# An antibody Fv against a RepL domain protein

The target was a plasmid replication protein RepL domain-containing protein from Bacillota, possibly just one domain of it. Its binding site combined a helix rich in acidic residues with a nearby loop, a strand and the C-terminal tail.

Target sequence: MYWAAIIRETFSKLYKDNINGAGYRVFFFLCSEANIDTNIASVSQKRIAEVLGMNKSTVSKAIHLLLDDQYLARTSSGFMINPNLIYAGKGYENEREALREDFSDNLTKIGINQKFELDEETGQLEEPFR

Starting Fv: VH: EVKLLESGPGLVQPSQTLSLTCTVSGFSLTSFSVSWVRQPPGKGLEWIAAIKHNGIKEYNSALKSRLSINRDTSKSQVFLKMNSLQTEDTAIYFCTRFRRSYALDYWGPGTMVTVSS VL: DIQMTQSPPSLSASLGDKVTITCQASQDVLNYLAWYQQKPGKAPRQLIRYVSKLSLGTPSRFSGSGSGRDFSFSISNVASEDIASYYCLQNVNLATFGAGTKLEIK

Backbone model:
């Protein structure tokens, strides 16, 4: 049976960030669609709008909020859920570490600084590169 | 404890192929990248190749046509081959661990390669 | 490819001096900039990563600063054990070392 793993501090980030109701709905939909091995949701914004009953502009604004706060990274094959926050599959330790490196690489490819990373020893989201 | 150790032939002749092995311990090749860095005698450091945690291979553009990097994750080994050796390829060759957030944080002691007739 | 221009190529300092080494990248390196110390016959040792973050065991008299394309590395209160070559490294796209700076104590 497959479960998603969520880092406890992700809940704190979610209520502290300026995410709105549409943002939460889009984020959870993408988490439900994410590939369990890659953390990537390969879903068009049109499809998101259709499934959630939202207009396209609302979806676009929600995605921008999620990208700005790095719940997601844009990739060539879809939106990658930030594995410092959530794993779409169970993931063993090496797989979780590999996904976090993939996320860093995806941000670097598009010229974006990573804003935070998980310290697995403390369970905290910290300023990058400690 | 994180460790990296290079092994290689020491002395090779021009036009031959260099084969180097980096044996690692204390971390998984599926979580970290391994890079090769060389240093000619009396000169600076030159990054030459890497194999990423996900198996993607990266090469120094000037050397790419002569380089091949591979790994065996089950044996914790990374392999570098360099074709068409010239005397300018004489250097100490280091392997080093890489992760985006930590850069090149752990280094092997290096292995000397001399290209001489 | 990203080029790293490191200056100066050599420095001579007295004990207790402050010295500064610079690196300039040919394009933005997203603060993926590290500094390495290498003593003769030894592998390089990372002193600083991500511009200014001291690596484990790095004395506090070492510091880094800068952003974008322009970066500085400083040693305050230079000691005899600081005799070494120093290198910057970018690791945003492939990796590129600066040409190095040899520090000598006069």
């Amino acid at each position: 049976m497959y479960w998603a793993a969520i880092i406890r501090e992700t809940f704190s980030k979610l209520y502290k960030d300026n995410i709105n109701g549409a943002g939460y709905r889009v984020f959870f939909f993408l988490c439900s669609e994410a590939n369990i091995d890659t953390n990537i949701a390969s879903v068009s914004q049109k499809r998101i709008a259709e499934v959630l009953g939202m207009n396209k502009s609302t979806v676009s604004k929600a995605i921008h909020l999620l990208l700005d706060d790095q719940y997601l990274a844009r990739t060539s094959s879809g939106f990658m859920i930030n594995p410092n926050l959530i794993y779409a599959g169970k993931g063993y330790e090496n797989e979780r570490e590999a996904l976090r490196e993939d996320f860093s690489d995806n941000l670097t490819k598009i010229g974006i600084n990573q804003k935070f990373e998980l310290d697995e020893e403390t369970g905290q989201l910290e300023e990058p590169f400690r | 404890e994180v460790k990296l150790l290079e092994s290689g032939p020491g002395l090779v002749q021009p036009s031959q192929t260099l084969s180097l092995t980096c044996t690692v311990s204390g971390f998984s090749l599926t979580s970290f990248s391994v890079s090769w860095v060389r240093q000619p005698p009396g000169k600076g450091l030159e990054w030459i190749a890497a194999i990423k945690h996900n198996g993607i291979k990266e090469y120094n553009s000037a050397l790419k046509s002569r380089l091949s990097i591979n790994r065996d994750t089950s044996k914790s080994q990374v392999f570098l081959k360099m074709n068409s050796l010239q005397t300018e390829d004489t250097a100490i060759y280091f392997c080093t661990r890489f992760r985006r957030s930590y850069a090149l944080d752990y280094w092997g002691p290096g292995t000397m390669v001399t290209v001489s007739s | 490819d990203i080029q790293m221009t490191q200056s100066p190529p050599s420095l001579s300092a007295s004990l207790g001096d402050k010295v500064t080494i610079t690196c300039q990248a040919s394009q933005d390196v997203l603060n993926y900039l590290a500094w390495y110390q290498q003593k003769p016959g030894k592998a390089p040792r990372q002193l600083i990563r991500y511009v200014s973050k001291l690596s484990l065991g790095t004395p506090s008299r070492f510091s880094g600063s800068g952003s974008g394309r322009d970066f500085s590395f400083s040693i305050s209160n230079v000691a005899s054990e600081d005799i070494a070559s120093y290198y910057c490294l970018q690791n945003v796209n492939l990796a590129t070392f600066g040409a190095g700076t040899k520090l000598e104590i006069k």

Every structure and change in binding described here was computed; none was measured. Antibody residues carry H: for the heavy chain or L: for the light, and target residues have no prefix. Numbering runs sequentially along each chain, not by an antibody scheme. In each round a script edited the current lead, and the edits were carried forward only if predicted binding improved.

## The acidic helix and the C-terminal tail

Round 1 paired H:K52R with H:S101T. The lysine had formed a salt bridge with D105, and the serine had rested against F129. The variant was predicted to bind better and became the current lead. H:R52 bridged both E101 and D105, H:T101 hydrogen-bonded to E117, and L:R49 also reached E117, although some packing on T108 was lost. Fuller pairing with the target's acids probably helped, but neither edit could be credited alone.

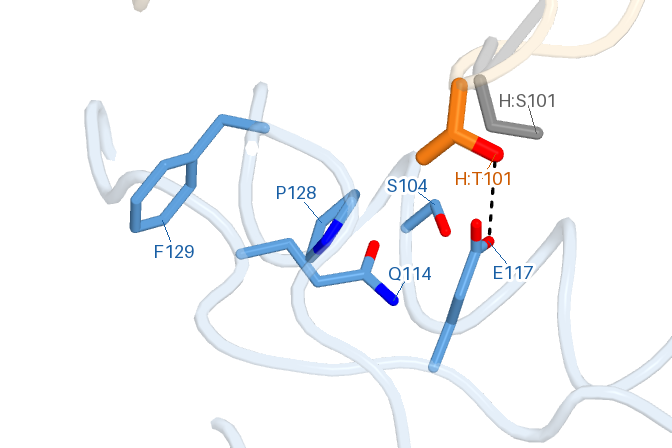
H:S101T near E117, P128 and F129, with the old side chain gray, the new one orange and target residues blue. These views use one predicted model apiece and draw its polar contacts as dashes; the description keeps to bonds found in a majority of the models.

Round 2 made H:N54R and L:Y32L. The asparagine had only grazed D102, as the tyrosine had S104, T108 and Q114. Predicted binding improved, and both edits were kept. H:R54 formed a salt bridge with D102, while L:L32 merely brushed T108. Another positive charge against the acidic helix seemed a likely reason, though removing the bulky ring may also have mattered.

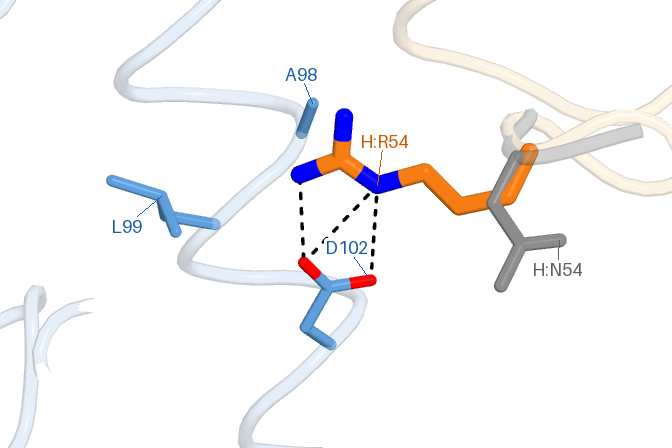
H:N54R beside A98, L99 and D102.

In round 3, L:L30R replaced a leucine lying against T108, G111 and N113, and L:R49N replaced the arginine paired with E117. This design was predicted to bind about as well as the current lead, which stayed. L:R30 hydrogen-bonded to N113 but left T108, and L:N49 settled against F129. The new contacts may have offset the lost salt bridge.

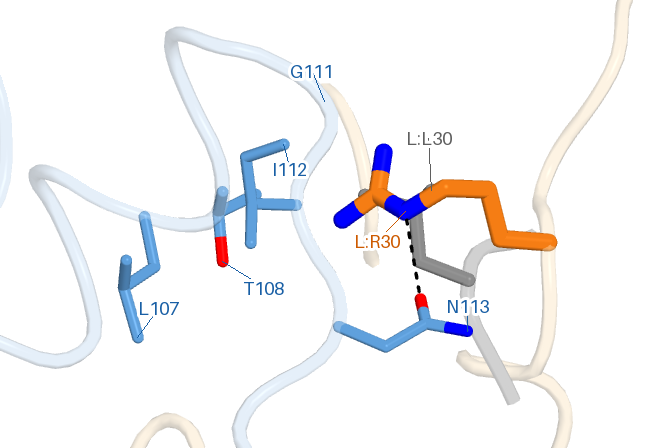
L:L30R beside T108, G111 and N113.

Round 4 combined H:F98W, at a residue in marginal contact with E101, with L:Y50N, at one that had touched P128 and F129 and bonded to the Q114 backbone. The result was predicted to bind better and took over as the current lead. H:W98 remained peripheral. L:N50 bonded to the P128 backbone, H:T101 gained packing against P128 and F129, and the L:L30 backbone bonded to N113. A closer fit around the tail may have outweighed the salt bridges lost from H:R52 to E101 and L:R49 to E117.

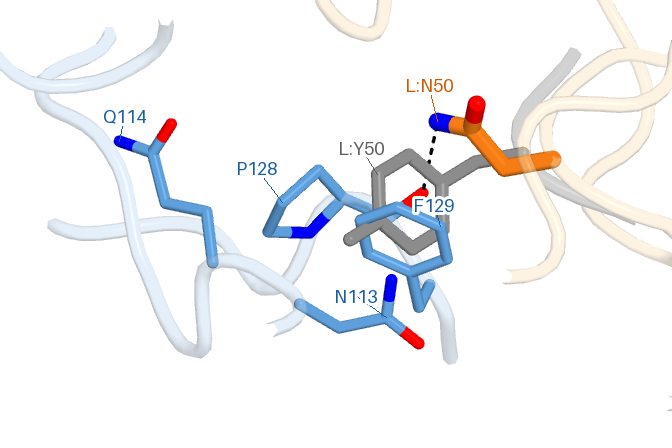
L:Y50N among N113, Q114, P128 and F129.

## The two ends of the helix

Round 5 tried H:S28A and L:L30H. The serine had scarcely reached N94, while the leucine had touched T108 and G111 and bonded to N113 through its backbone. The pair was predicted to bind far worse. H:A28 stayed marginal, L:H30 kept only G111, and L:N31 also lost its bond to N113. Disruption at this loop was the more visible explanation, though it was not isolated.

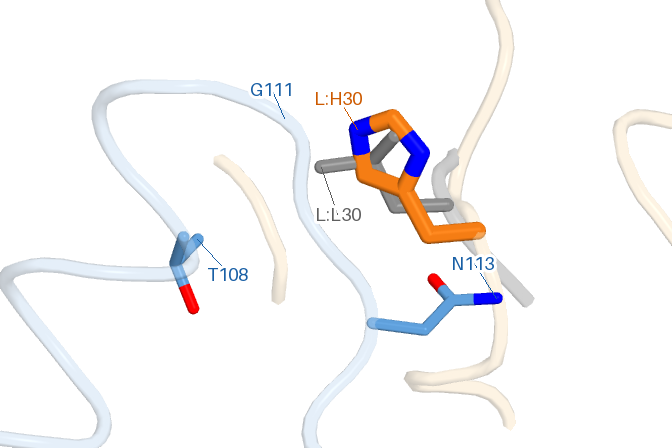
L:L30H near T108, G111 and N113.

Round 6 introduced H:S31N and L:N50T, where the old residues had hydrogen-bonded to E97 and the P128 backbone, respectively. Binding was predicted to be worse. H:N31 bonded instead to the backbone of N94 and A98, and L:T50 preserved the asparagine's contacts. The cost may have come from losing the E97 bond, along with those from L:N31 to N113 and L:K53 to the E127 backbone.

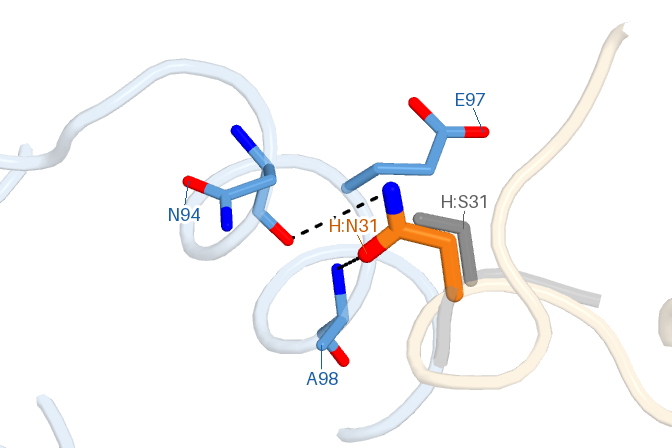
H:S31N beside N94, E97 and A98.

## The middle of the helix

Round 7 made H:R99N and H:Y102R. The arginine had held E101 in a salt bridge and bonded to the E97 backbone; the tyrosine had hardly met E117. The design was predicted to bind much worse. H:N99 barely reached E101, while H:R102 paired with D105. Since D105 already had arginine partners, the new bridge was probably a poor substitute for the old one.

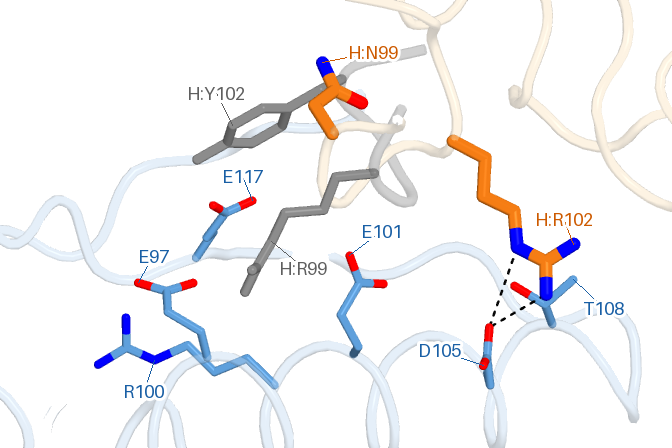
H:R99N and H:Y102R with E97, E101, D105 and E117.

Round 8 joined the reversion H:R54N to H:R100G. In the current lead, H:R54 bridged E95 and D102, while H:R100 bridged D105, lay along S104 and T108, and bonded to E101 through its backbone. Predicted binding was far worse. No reliable pose emerged, so the new contacts were unknown. Removing two positive charges opposite an acidic helix was a plausible cause, and glycine may also have loosened CDR-H3.

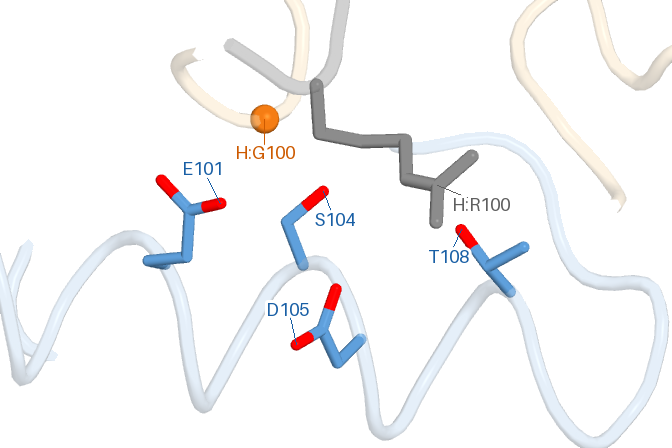
H:R100G with E101, S104, D105 and T108.

## The F129 surface and the helix around D102

Round 9 restored two starting tyrosines through L:L32Y and L:N50Y. Both outgoing residues had touched F129, and the asparagine had also bonded to the P128 backbone. The variant was predicted to bind worse. L:Y32 left F129 for glancing contacts, L:Y50 returned to the Q114 backbone, and the heavy chain lost hydrogen bonds to E97. With H:W98 still present, this suggested that at least one of the smaller light-chain residues had contributed in its own right.

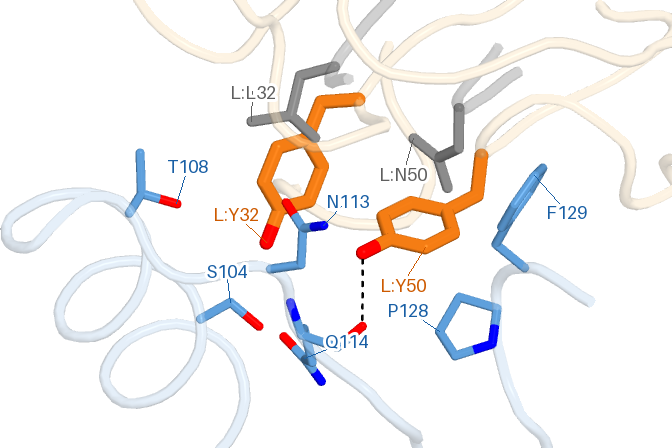
L:N50Y and L:L32Y near T108, Q114, P128 and F129.

Round 10 tested H:H53Y with L:N31M. The histidine had sat against A98 and E101, bonding to D102 and the A98 backbone; the asparagine had bonded to N113 and touched F129. The prediction was for worse binding. H:Y53 bonded to D102 and D105 but gave up the A98 bond. L:M31 bonded to N113 only through its backbone, and L:L30 lost its own bond there. The small polar originals may have fitted better, despite the tyrosine's added contacts.

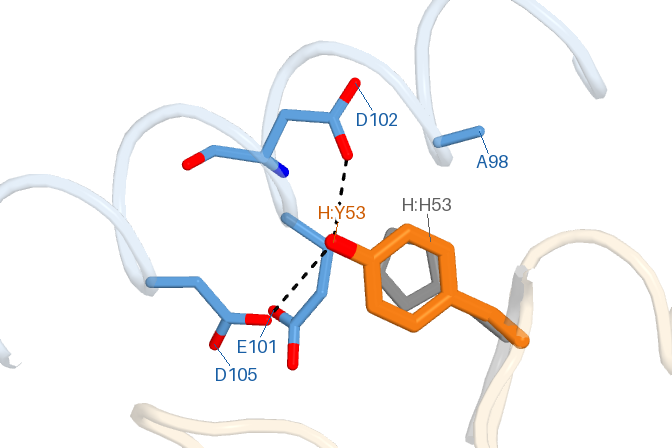
H:H53Y against A98, E101, D102 and D105.

In round 11, L:N31K and L:L32Y replaced neighbors that both touched F129, the first also bonding to N113. This design was predicted to bind worse. L:K31 kept F129 and made a backbone bond to N113, while L:Y32 lay against T108. L:L30 lost T108 and N113, and H:T101 lost F129, suggesting that the larger residues had shifted the surrounding fit.

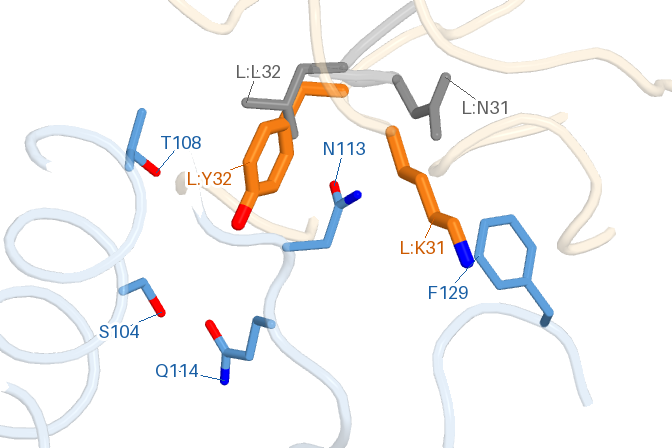
L:N31K and L:L32Y near T108, N113 and F129.

## The heavy-chain loops and their light-chain neighbors

Round 12 combined H:R100D, at the arginine paired with D105, with L:N50Y, at the asparagine bonded to the P128 backbone. It was predicted to bind far worse. H:D100 hydrogen-bonded to S104 but placed a negative charge near E101 and D105. L:Y50 switched its bond to the Q114 backbone and lost F129. Charge repulsion was the likeliest cause, possibly compounded by the tyrosine.

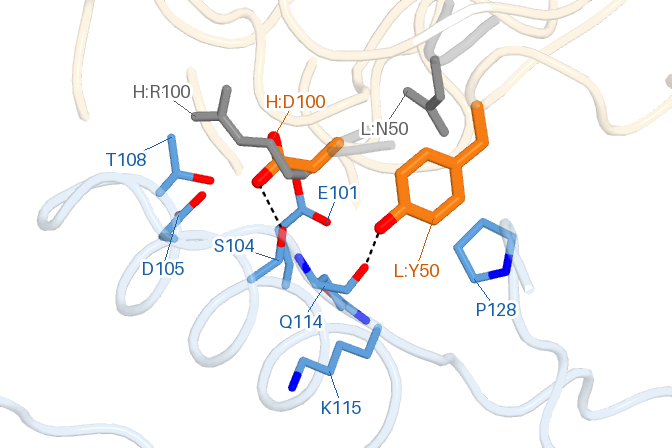
H:R100D and L:N50Y with E101, D105, Q114 and P128.

Round 13 made H:S31H and H:H53Y. The serine had bonded to E97, and the histidine to D102 and the A98 backbone. Much worse binding was predicted. H:H31 moved from E97 to N94, H:Y53 repeated its round 10 contacts, and H:R99 lost its bond to the E97 backbone. As in round 6, a larger residue at H:31 favored N94, apparently a poor trade, although neither round tested it alone.

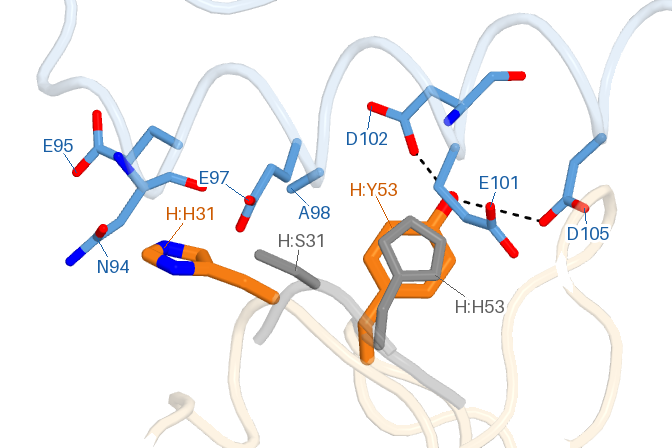
H:H53Y and H:S31H along N94, E97, A98, D102 and D105.

Round 14 brought in H:T101Y and L:L30V. The threonine had bonded to E117 and touched P128 and F129, while the leucine had contacted T108, G111 and N113. The variant was predicted to bind far worse. H:Y101 spread across S104, Q114 and the tail but gave up E117, which H:Y102 picked up. L:V30 no longer reached T108. Both L:L32 and L:N50 lost packing on the tail, so the new ring may have crowded them out.

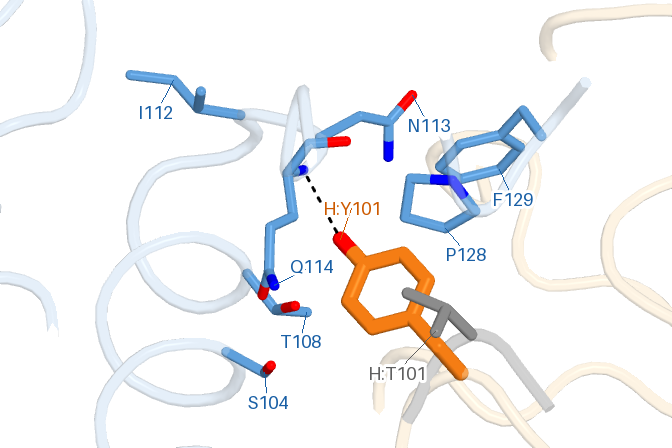
H:T101Y among S104, Q114, P128 and F129.

Round 15 paired H:R100Y with L:K53R. The arginine had bridged D105, and the lysine had touched P128 and bonded to the E127 backbone. Predicted binding worsened sharply. H:Y100 lay broadly on the helix but offered D105 only a neutral hydrogen bond, and L:R53 just skimmed E126. The extra packing apparently could not make up for the lost charge and tail contacts.

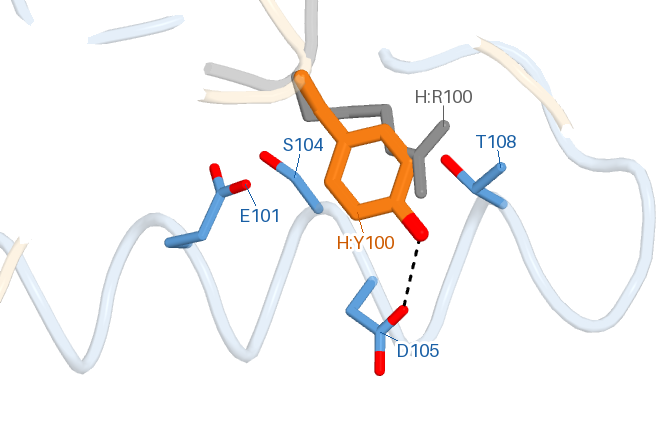
H:R100Y against E101, S104, D105 and T108.

Round 16 made H:T30Y and L:S52R. The threonine had lightly touched N94 and A98, and the serine F129. Predicted binding was essentially unchanged, so the current lead stood. H:Y30 packed against N94, E95 and A98, while L:R52 stayed at the fringe of F129. The contacts did not explain why the added packing brought no gain.

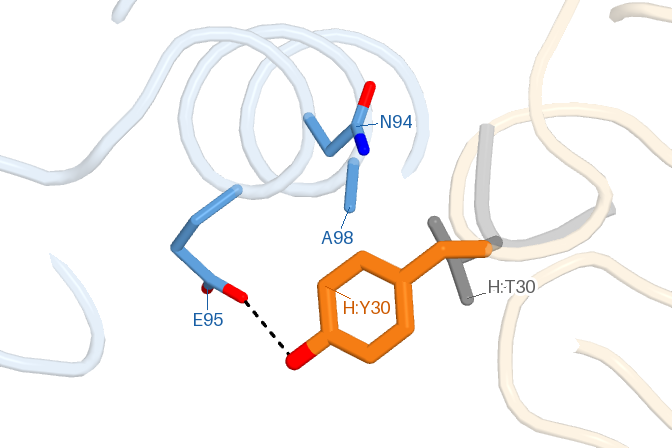
H:T30Y beside N94, E95 and A98.

Round 17 tried H:R100K and L:L30Y. The arginine had bridged D105 while lying along S104 and T108; the leucine had touched T108 and G111, with a backbone bond to N113. The pair was predicted to bind far worse. H:K100 kept the salt bridge, but neither new residue packed against T108, and L:Y30 lacked the N113 bond. Charge alone may not have sufficed at H:100, though the tyrosine could equally have been responsible.

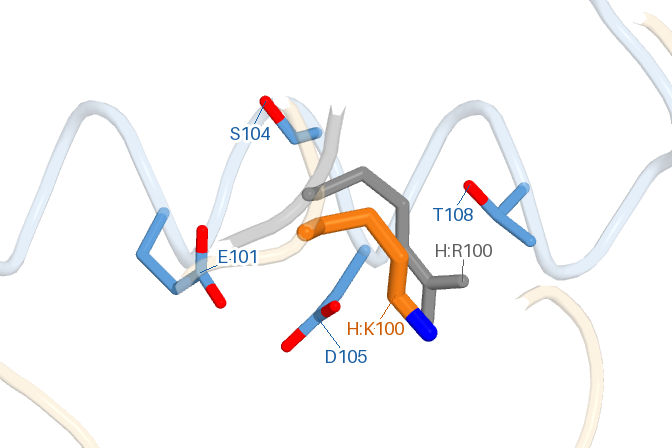
H:R100K beside E101, S104, D105 and T108.

## What the target wants from a binder

The best design came from round 4 and was predicted to bind far better than the start, with a confidently modelled interface. It carried H:K52R, H:N54R, H:F98W, H:S101T, L:Y32L and L:Y50N.

Final Fv: VH: EVKLLESGPGLVQPSQTLSLTCTVSGFSLTSFSVSWVRQPPGKGLEWIAAIRHRGIKEYNSALKSRLSINRDTSKSQVFLKMNSLQTEDTAIYFCTRWRRTYALDYWGPGTMVTVSS VL: DIQMTQSPPSLSASLGDKVTITCQASQDVLNLLAWYQQKPGKAPRQLIRNVSKLSLGTPSRFSGSGSGRDFSFSISNVASEDIASYYCLQNVNLATFGAGTKLEIK

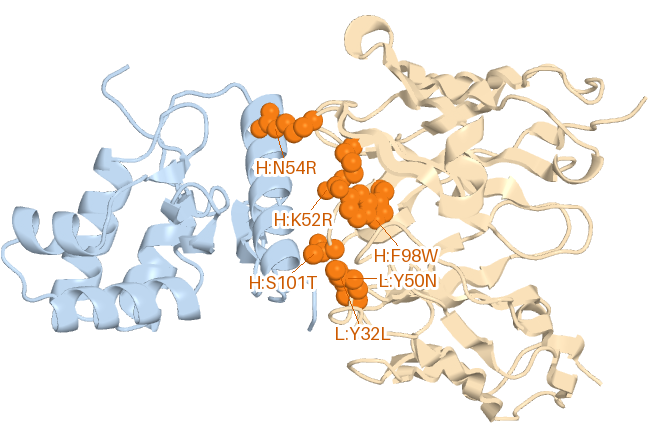
The final complex, with the target pale blue, the binder pale orange and side chains differing from the start as orange spheres.

The predictions favored arginines along the acidic helix: H:R54 for E95 and D102, H:R99 for E101, and H:R52 and H:R100 for D105. Beside them, they favored compact hydrogen-bonding residues, H:S31 at E97 and H:H53 at A98 and D102.

Around P128 and F129, they favored modest side chains: H:T101, which also bonded to E117, the aliphatic L:L32, and L:N50, which joined L:K53 in bonding to the tail's backbone. L:L30 and L:N31 held the loop at N113.

Because edits came in pairs, preferences at single positions remained inferences. With that caution, the predictions argued against replacing H:R99 or H:R100, putting an acid opposite the helix, enlarging H:S31 or L:N31, or placing tyrosine at H:53, H:101, L:30, L:32 or L:50. Larger residues often gained contacts of their own while other binder residues lost theirs.